# Substitutions in a nanobody against RlpA

The target is the probable endolytic peptidoglycan transglycosylase RlpA from Bacteroidota.

Target sequence: MKKFLYLFVTIIVFTSCGKYVTKTGKASYYSDNLRGNKTANGERYQPSEYTAAHKKLPFNTTVKVTNLNNNKTVTVRINDRGPYVSGRIIDLSKAAAKELGMLNSGVVNVKIKYKRKNQ

Starting nanobody, numbered sequentially along the chain: QVQLVESGGGLAQAGGSLRLSCAASGRTSSIVAMAWFRQPPGKEREFVAAGSWTGLSTYYADSVKGRFTISRDNAKNTVYLQMNSLKPEDTAVYYCAAATNDDIDRPEDYDYWGQGTQVTVSS

The predicted pose of the binder on its target:
């Protein structure tokens, strides 16, 4: 009887469908001298990993980043906080910035896409 | 609420180094970013560097990129500005500032300010 009651409660809890969110703004990337420093989630910055900073997204959120100038894309995981400069929406690891073709320009217009969870 | 106290200013020779400190006290949990501004003699206050309070995101004025480094010590609630390869043009009163807002492009975006510390670079 208790197992059936728990099963009914589990079935009634609706799984929130993930909703894709798209935002535009500017992206930059970390300086090399930050290698090994702790990010806001307590990891250490590794330039070769595909990670990023975002002001508010939960840590470990996966984000697709599109460079609007060349249409290249990369997928990154949020492990840090920032940037706080107006118009800048994401700071990328060096590997992610290289894949986006943005190392020479330093700052580019991007679109970011991620699945928002309502939990 | 938040009090900021700068230290580490003084006299340096061109090509030399100084390290500025900014100790934050009070209700520091609301801070999202810390910045350094400077006011050269006879000029308006200008942006130097900013950094995330909890993360690694940094931003530098073009005039100081590669020479200055902003950093912090979480245990001491202290932000630093390491100034290398100093030039006479770096002569200014340096101010520490703290923001509780998401966007921090301009001096008016900062809620708290220190009293300033003089940096003088002679040729």
């Amino acid at each position: 009887m208790k197992k059936f009651l728990y099963l009914f409660v589990t079935i009634i809890v609706f799984t929130s469908c993930g909703k894709y969110v798209t935002k535009t703004g500017k992206a930059s990337y970390y300086s090399d001298n930050l290698r090994g420093n702790k990010t806001a989630n307590g990891e250490r910055y590794q330039p070769s990993e595909y990670t990023a900073a975002h002001k508010k997204l939960p840590f470990n959120t996966t984000v697709k980043v599109t460079n609007l100038n060349n249409n290249k894309t990369v997928t990154v995981r949020i492990n840090d906080r920032g940037p706080y400069v107006s118009g800048r929406i994401i700071d990328l690891s060096k590997a992610a910035a290289k894949e986006l073709g943005m190392l020479n320009s330093g700052v580019v217009n991007v679109k970011i896409k991620y699945k928002r969870k309502n939990q | 609420q938040v009090q900021l106290v700068e230290s580490g200013g003084g006299l340096a020779q061109a090509g030399g180094s100084l390290r500025l400190s900014c100790a934050a006290s009070g209700r520091t949990s609301s801070i999202v970013a810390m910045a350094w501004f400077r006011q050269p003699p006879g000029k308006e206050r200008e942006f130097v560097a900013a950094g995330s309070w909890t993360g690694l995101s940094t931003y530098y004025a073009d005039s100081v990129k590669g020479r200055f480094t902003i950093s912090r010590d979480n245990a001491k609630n202290t932000v630093y500005l390491q100034m290398n390869s100093l030039k006479p043009e770096d002569t200014a009163v340096y101010y520490c500032a703290a923001a509780t807002n998401d966007d921090i492009d301009r001096p008016e975006d900062y809620d708290y300010w220190g009293q300033g510390t003089q940096v003088t670079v002679s040729s």

All structures and binding effects described here come from computation, and none has been measured.

## Around target residues 84 to 86

Problem 1. What follows from changing D to Y at position 105, in the binder's CDR3?

Solution. Predicted binding is much weaker, and the starting design remains the current lead. D105 rests against target S86 and hydrogen bonds to its backbone, whereas the variant cannot be placed reliably on the target. A large aromatic ring probably suits this small polar contact poorly.

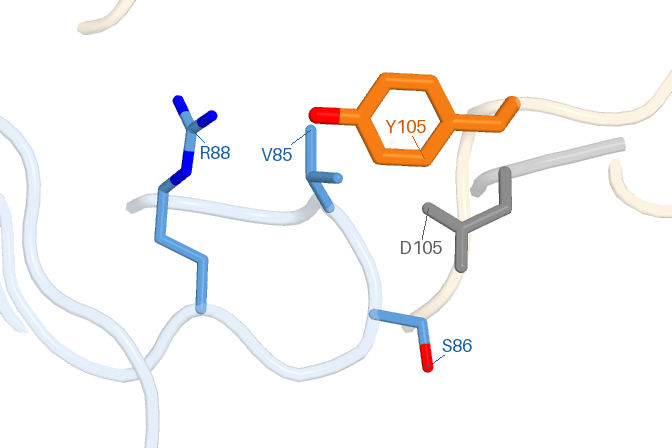
D to Y at position 105, overlaid on the earlier design's pose, with the old side chain gray, the new one orange and target V85, S86 and R88 blue. Throughout, dashed lines are the polar contacts of just the one model drawn; a bond that most other predictions lack is treated as absent in the text.

Problem 2. How does A to V at position 50, in CDR2, affect the design?

Solution. It is predicted to improve binding, and the variant becomes the current lead. A50 has no consistent contact with the target, while valine just reaches target V85. Its two extra methyl groups may fill a little space beside this nonpolar side chain.

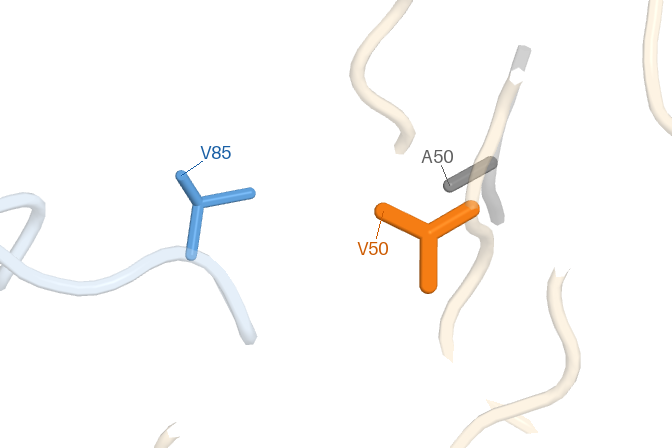
A to V at position 50, with target V85.

Problem 3. What happens when V to I at position 32, in CDR1, accompanies V to A at position 50?

Solution. The variant is expected to be a weaker binder, so both valines stay. I32 lies against target Y84 as V32 does, but A50 gives up the light contact with target V85. Binder S57 also loses its hydrogen bond to the backbone of target R81, while binder L56 gains contact with target Y45. Undoing the previous gain could explain the result, although the effect of I32 is not isolated.

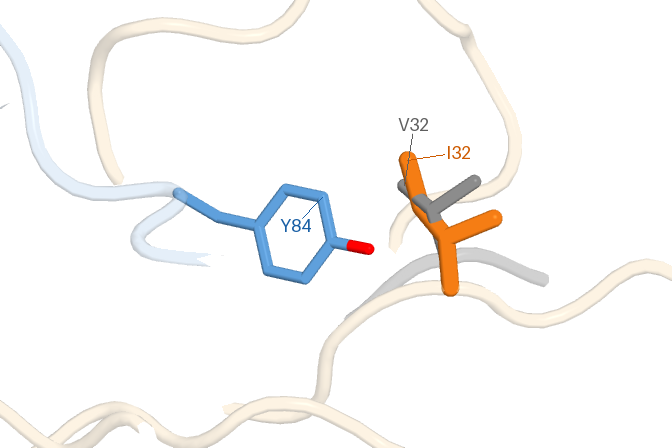
V to I at position 32, with target Y84.

Problem 4. What is the effect of I to S at position 104, in CDR3?

Solution. Predicted binding is far weaker, and I104 is kept. Isoleucine sits against target Y84, but with serine no dependable binding arrangement emerges. A short hydroxyl side chain probably cannot supply the hydrophobic surface that suits this aromatic partner.

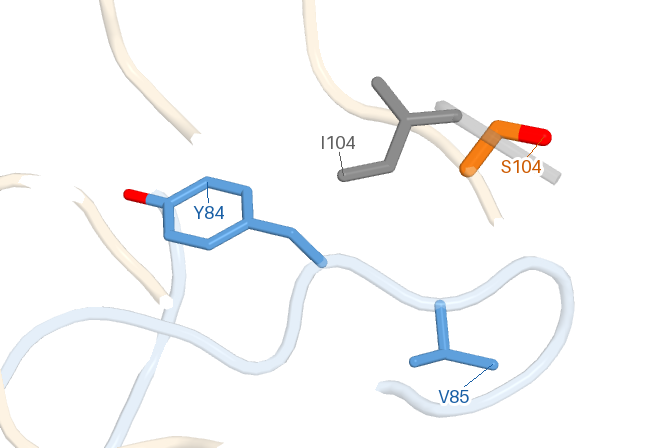
I to S at position 104, with target Y84 and V85.

## The binder's CDR2 and CDR1

Problem 5. How does the design fare with T to A at position 58, in CDR2?

Solution. Predicted binding is much stronger, and A58 joins V50 in the current lead. Threonine makes no lasting target contact, and alanine only grazes target D91. Binder L56 gains contact with target L34, yet binder S57 loses its hydrogen bond to target R81 and its packing against target P83. The salt bridge from binder D103 to target K55 also disappears. These contacts do not explain so large a gain, though a smaller side chain may let CDR2 settle differently.

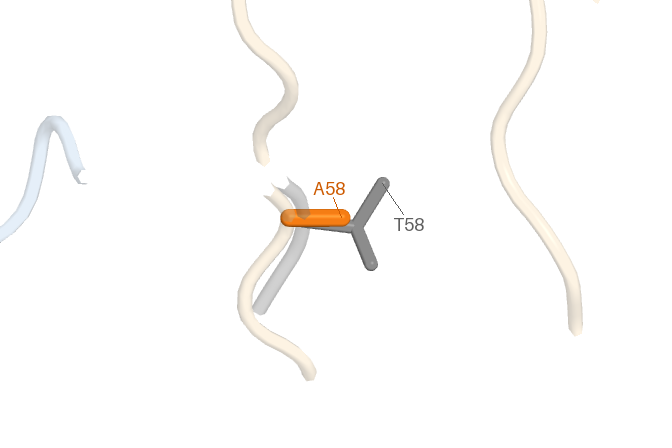
T to A at position 58, with no target residue near enough to draw.

Problem 6. What does G to R at position 55, in CDR2, do?

Solution. It is predicted to impair binding severely, so G55 stays. Glycine brushes target T39, A40, D80 and R81, while the arginine variant has no reliable pose. There is probably too little room for a long side chain, and a positive charge near target R81 may add to the cost.

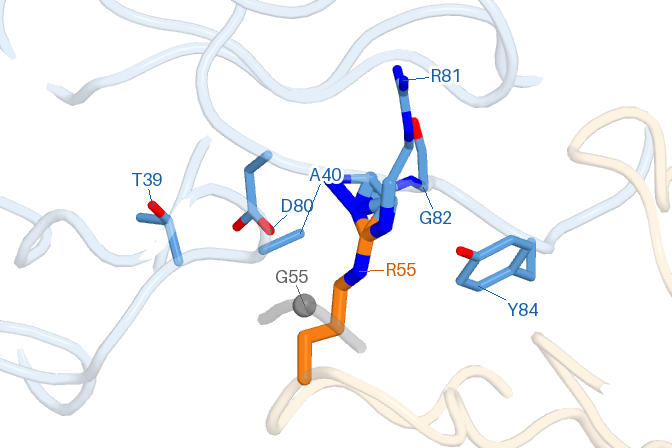
G to R at position 55, with target T39, A40, D80, R81, G82 and Y84.

Problem 7. What comes of L to S at position 56, the next residue in CDR2?

Solution. The variant is expected to be a much weaker binder and is set aside. L56 nestles against target L34, N37, K38 and T39, and its backbone hydrogen bonds to target D80. With serine, the modelled complex is uncertain. Serine has the same backbone groups, so the loss of leucine's broad packing surface is the likelier cause.

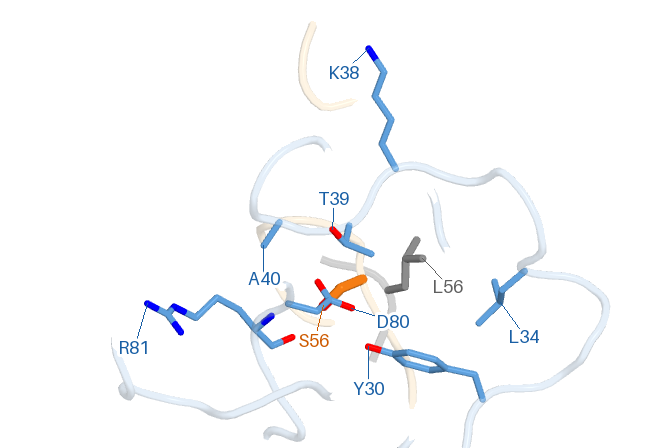
L to S at position 56, overlaid on the earlier pose, with target residues including L34, K38, T39 and D80.

Problem 8. How does G to H at position 55 compare with the current lead?

Solution. Predicted binding is far weaker, and glycine is retained. Its close approach to target T39, A40, D80 and R81 gives way to an uncertain placement. Histidine is mostly neutral and differs from arginine in shape, so their shared outcome suggests a need for glycine's small size or backbone freedom.

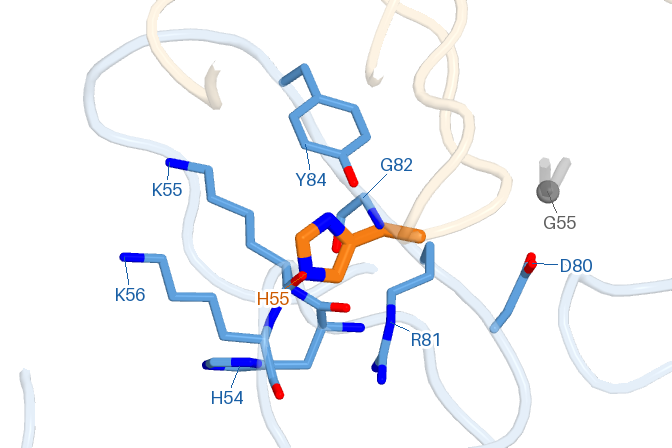
G to H at position 55, overlaid on the earlier pose, with target residues including D80, R81, G82 and Y84.

Problem 9. What results from V to P at position 32, in CDR1?

Solution. The substitution is predicted to impair binding greatly, and V32 remains. Valine contacts target Y84, whereas the proline variant finds no convincing fit. Proline is also nonpolar, but it restricts the backbone and removes an amide hydrogen, which may distort CDR1.

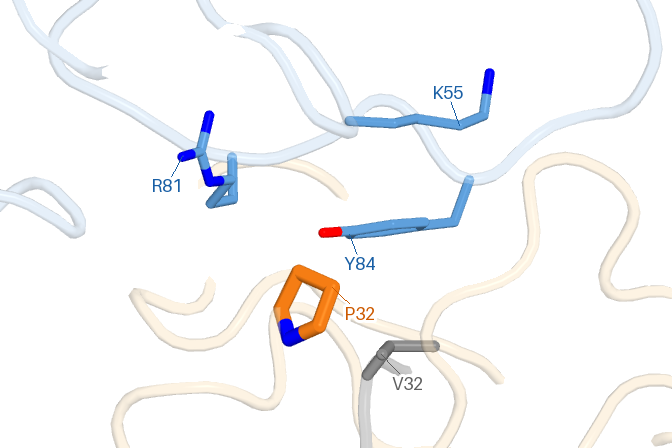
V to P at position 32, with target K55, R81 and Y84.

Problem 10. What happens with L to N at position 56?

Solution. Predicted binding is weaker, so L56 stays. Asparagine preserves the backbone hydrogen bond to target D80, adds one to the backbone of target K38 and lies against target Y30. However, it loses leucine's packing with target L34, N37, K38 and T39. Being closer to leucine in size may make it less damaging than serine, but the new polar contact apparently cannot repay the lost packing.

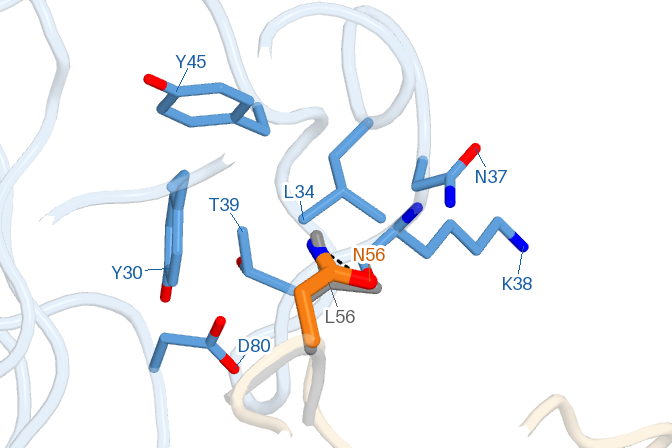
L to N at position 56, with target Y30, L34, N37, K38, T39, Y45 and D80.

## The target loop from R81 to S86 and its surroundings

Problem 11. How does I to L at position 104 affect the design?

Solution. The variant is expected to be a far weaker binder, and I104 is kept. In the current lead, I104 meets target Y84 and forms a backbone-to-backbone hydrogen bond with target S86. Leucine yields no trustworthy pose despite matching isoleucine in size. Together with the serine result, this suggests that the site depends on shape as well as hydrophobicity, perhaps on branching close to the backbone.

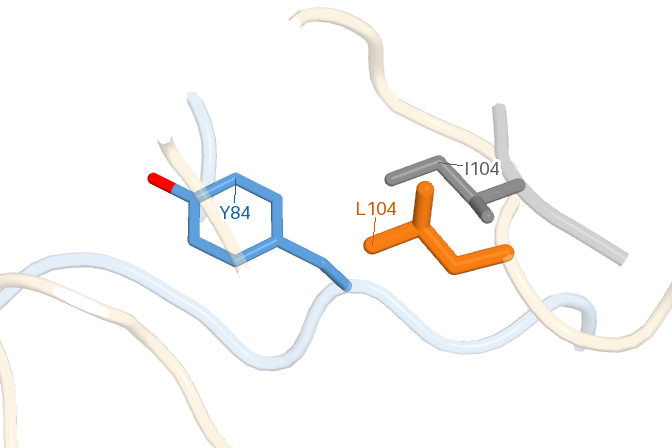
I to L at position 104, with target Y84.

Problem 12. What is the effect of S to N at position 57, in CDR2?

Solution. Predicted binding is much weaker, and S57 stays. Both residues hydrogen bond to target D91, but asparagine loses serine's close fit against target G82. Binder L56 gains contact with target Y30. The longer amide may crowd the target backbone, although these modest contact changes do not fully explain the size of the drop.

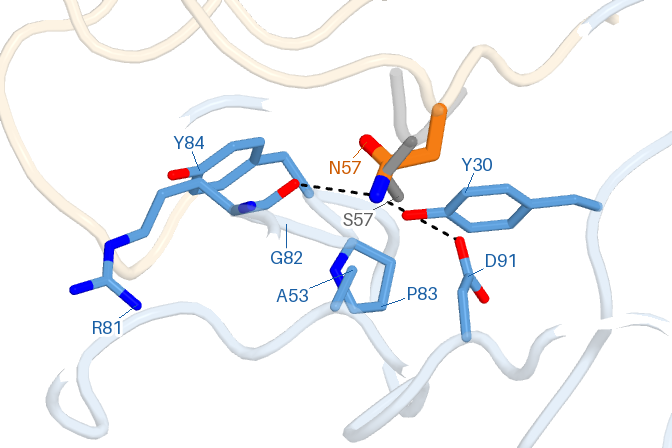
S to N at position 57, with target residues including R81, G82, P83 and D91.

Problem 13. What follows from D to H at position 105?

Solution. It is predicted to impair binding sharply and is not carried forward. D105 leans on target S86, while the histidine variant cannot be positioned with confidence. As with tyrosine, a ring seems a poor replacement for a compact polar group here.

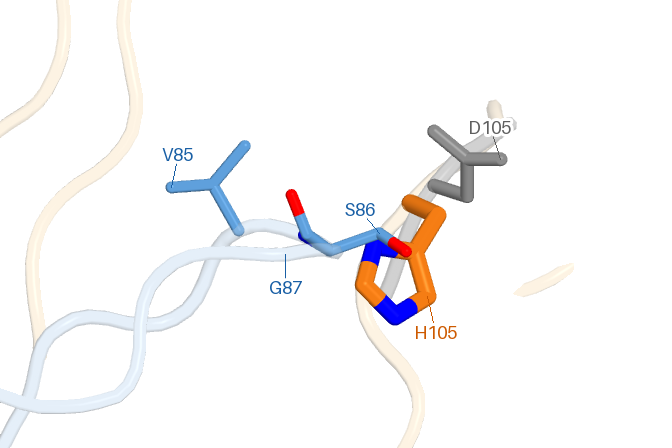
D to H at position 105, overlaid on the earlier pose, with target V85, S86 and G87.

Problem 14. What does I to S at position 104 do now that the current lead carries A58?

Solution. Predicted binding is again far weaker, so isoleucine remains. Its packing against target Y84 and backbone bond to target S86 give way to an unreliable pose. The gain at position 58 apparently does not relieve the need for this side chain.

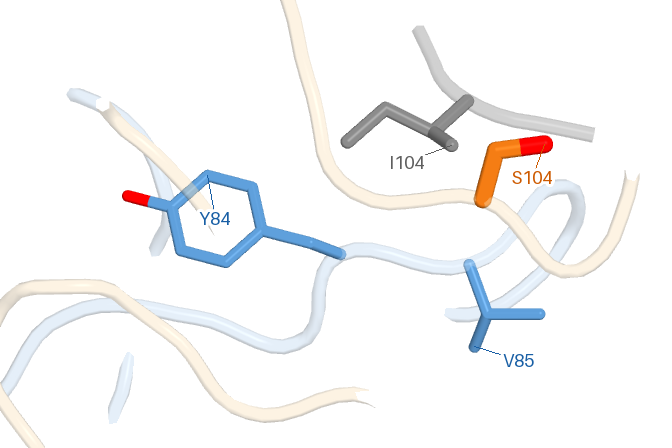
I to S at position 104, overlaid on the earlier pose, with target Y84 and V85.

Problem 15. How do V to I at position 32, in CDR1, and S to T at position 52, in CDR2, act together?

Solution. The variant is expected to be a much weaker binder, and neither substitution is kept. Binder V32 and S52 both contact target Y84, and S52 hydrogen bonds to the backbone of target R81. The variant has no well-defined placement. Each substitution adds a carbon near the same ring, so crowding is plausible, but their effects cannot be separated.

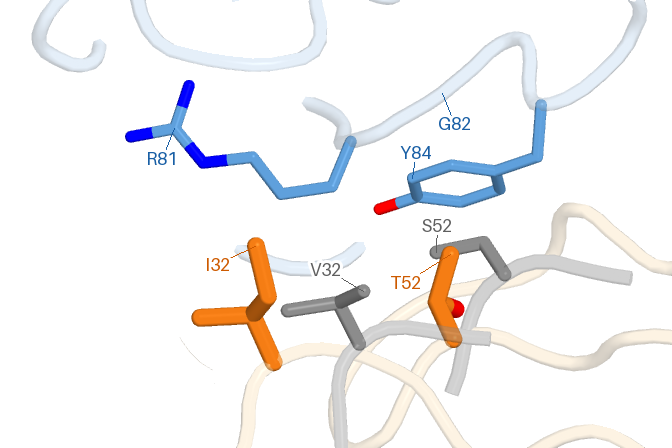
S to T at position 52 and V to I at position 32, with target R81, G82 and Y84.

Problem 16. What comes of Y to F at position 110, in CDR3?

Solution. Predicted binding is essentially unchanged, and the current lead keeps Y110. Neither ring makes sustained contact with the target, which suggests that the hydroxyl matters little to the interface. A new backbone hydrogen bond from binder D102 to target K55 brings no clear benefit.

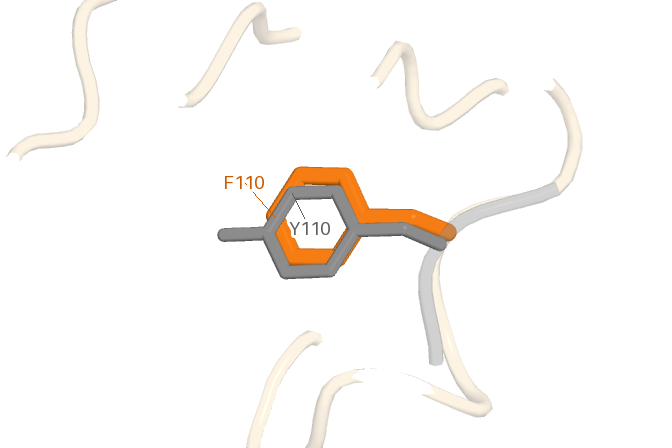
Y to F at position 110, with no target residue near enough to draw.

## Target residues 34 to 45, with Y84 and S86

Problem 17. What happens when T to K at position 54, in CDR2, is paired with D to N at position 105?

Solution. The pair is predicted to improve binding, and both substitutions enter the current lead. K54 rests against target A40 as threonine does. N105 keeps the packing with target S86 and adds a hydrogen bond to it. Unlike tyrosine or histidine, asparagine is close to aspartate in size, and its amide can both donate and accept hydrogen bonds. That may help, but neither substitution is tested alone, so the credit belongs to the pair.

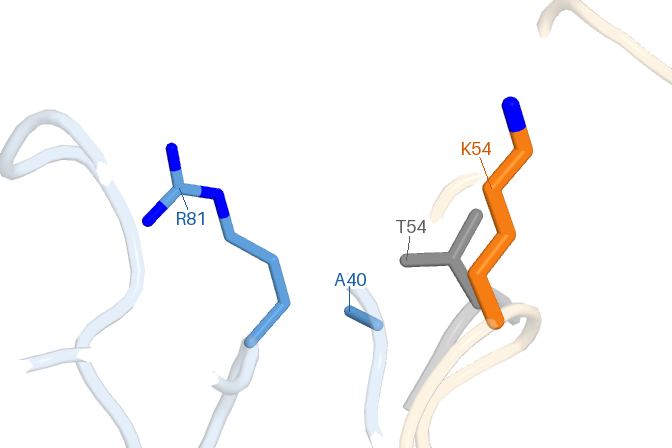
T to K at position 54, with target A40 and R81.

Problem 18. How does the design fare with A to V at position 33, in CDR1, and L to H at position 56?

Solution. Predicted binding is far weaker, and the current lead stands. Binder A33 contacts target Y84, while binder L56 fits against target L34, N37, K38, T39 and Y45 and bonds through its backbone to target D80. No dependable complex emerges for the variant. Valine may crowd target Y84, and histidine may share the drawback of the other polar residues at position 56. Either or both could be responsible.

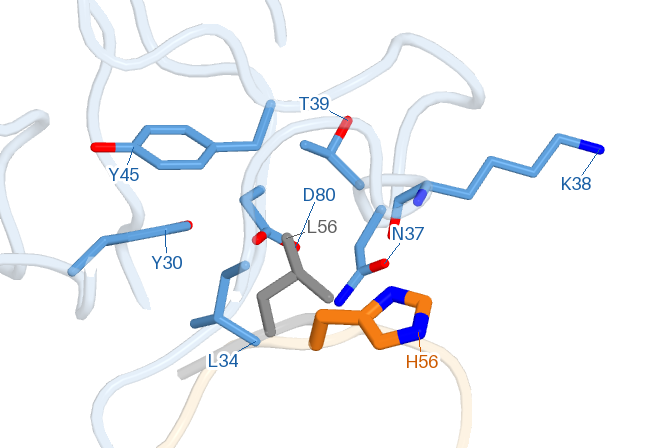
L to H at position 56, with target Y30, L34, N37, K38, T39, Y45 and D80.

## The whole interface

The best design overall carries A to V at position 50, T to K at position 54, T to A at position 58 and D to N at position 105. Its interface is modelled with confidence, and it is expected to be a much stronger binder than the starting nanobody.

Final sequence: QVQLVESGGGLAQAGGSLRLSCAASGRTSSIVAMAWFRQPPGKEREFVAVGSWKGLSAYYADSVKGRFTISRDNAKNTVYLQMNSLKPEDTAVYYCAAATNDDINRPEDYDYWGQGTQVTVSS

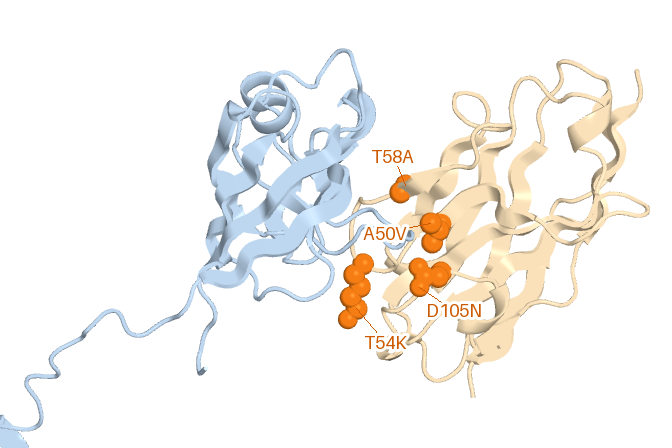
The final complex, with the target pale blue, the binder pale orange and the side chains that differ from the start as orange spheres.

The predictions favor a closely fitted, mostly nonpolar surface around target Y84, built from binder V32, A33, V50, S52 and I104. They also favor leucine at binder position 56, where it packs against target L34, N37, K38, T39 and Y45. Its neighbours do best when small: glycine at 55, alanine at 58 and serine at 57, which hydrogen bonds to target D91.

At binder position 105, the favored partner for target S86 is a compact polar residue, with asparagine doing best in combination with K54. Binder Y59 against target V85 and R88, and the salt bridge from binder D102 to target K56, appear in both the starting and final models, though no substitution tests them.

The predictions argue against bulk at binder positions 55 and 57, polar replacements at 56, proline at 32 and rings at 105. Enlarging 33 or 52 is also suspect, but only on evidence from paired substitutions. At 104 they favor isoleucine itself, since even leucine is predicted to weaken binding greatly.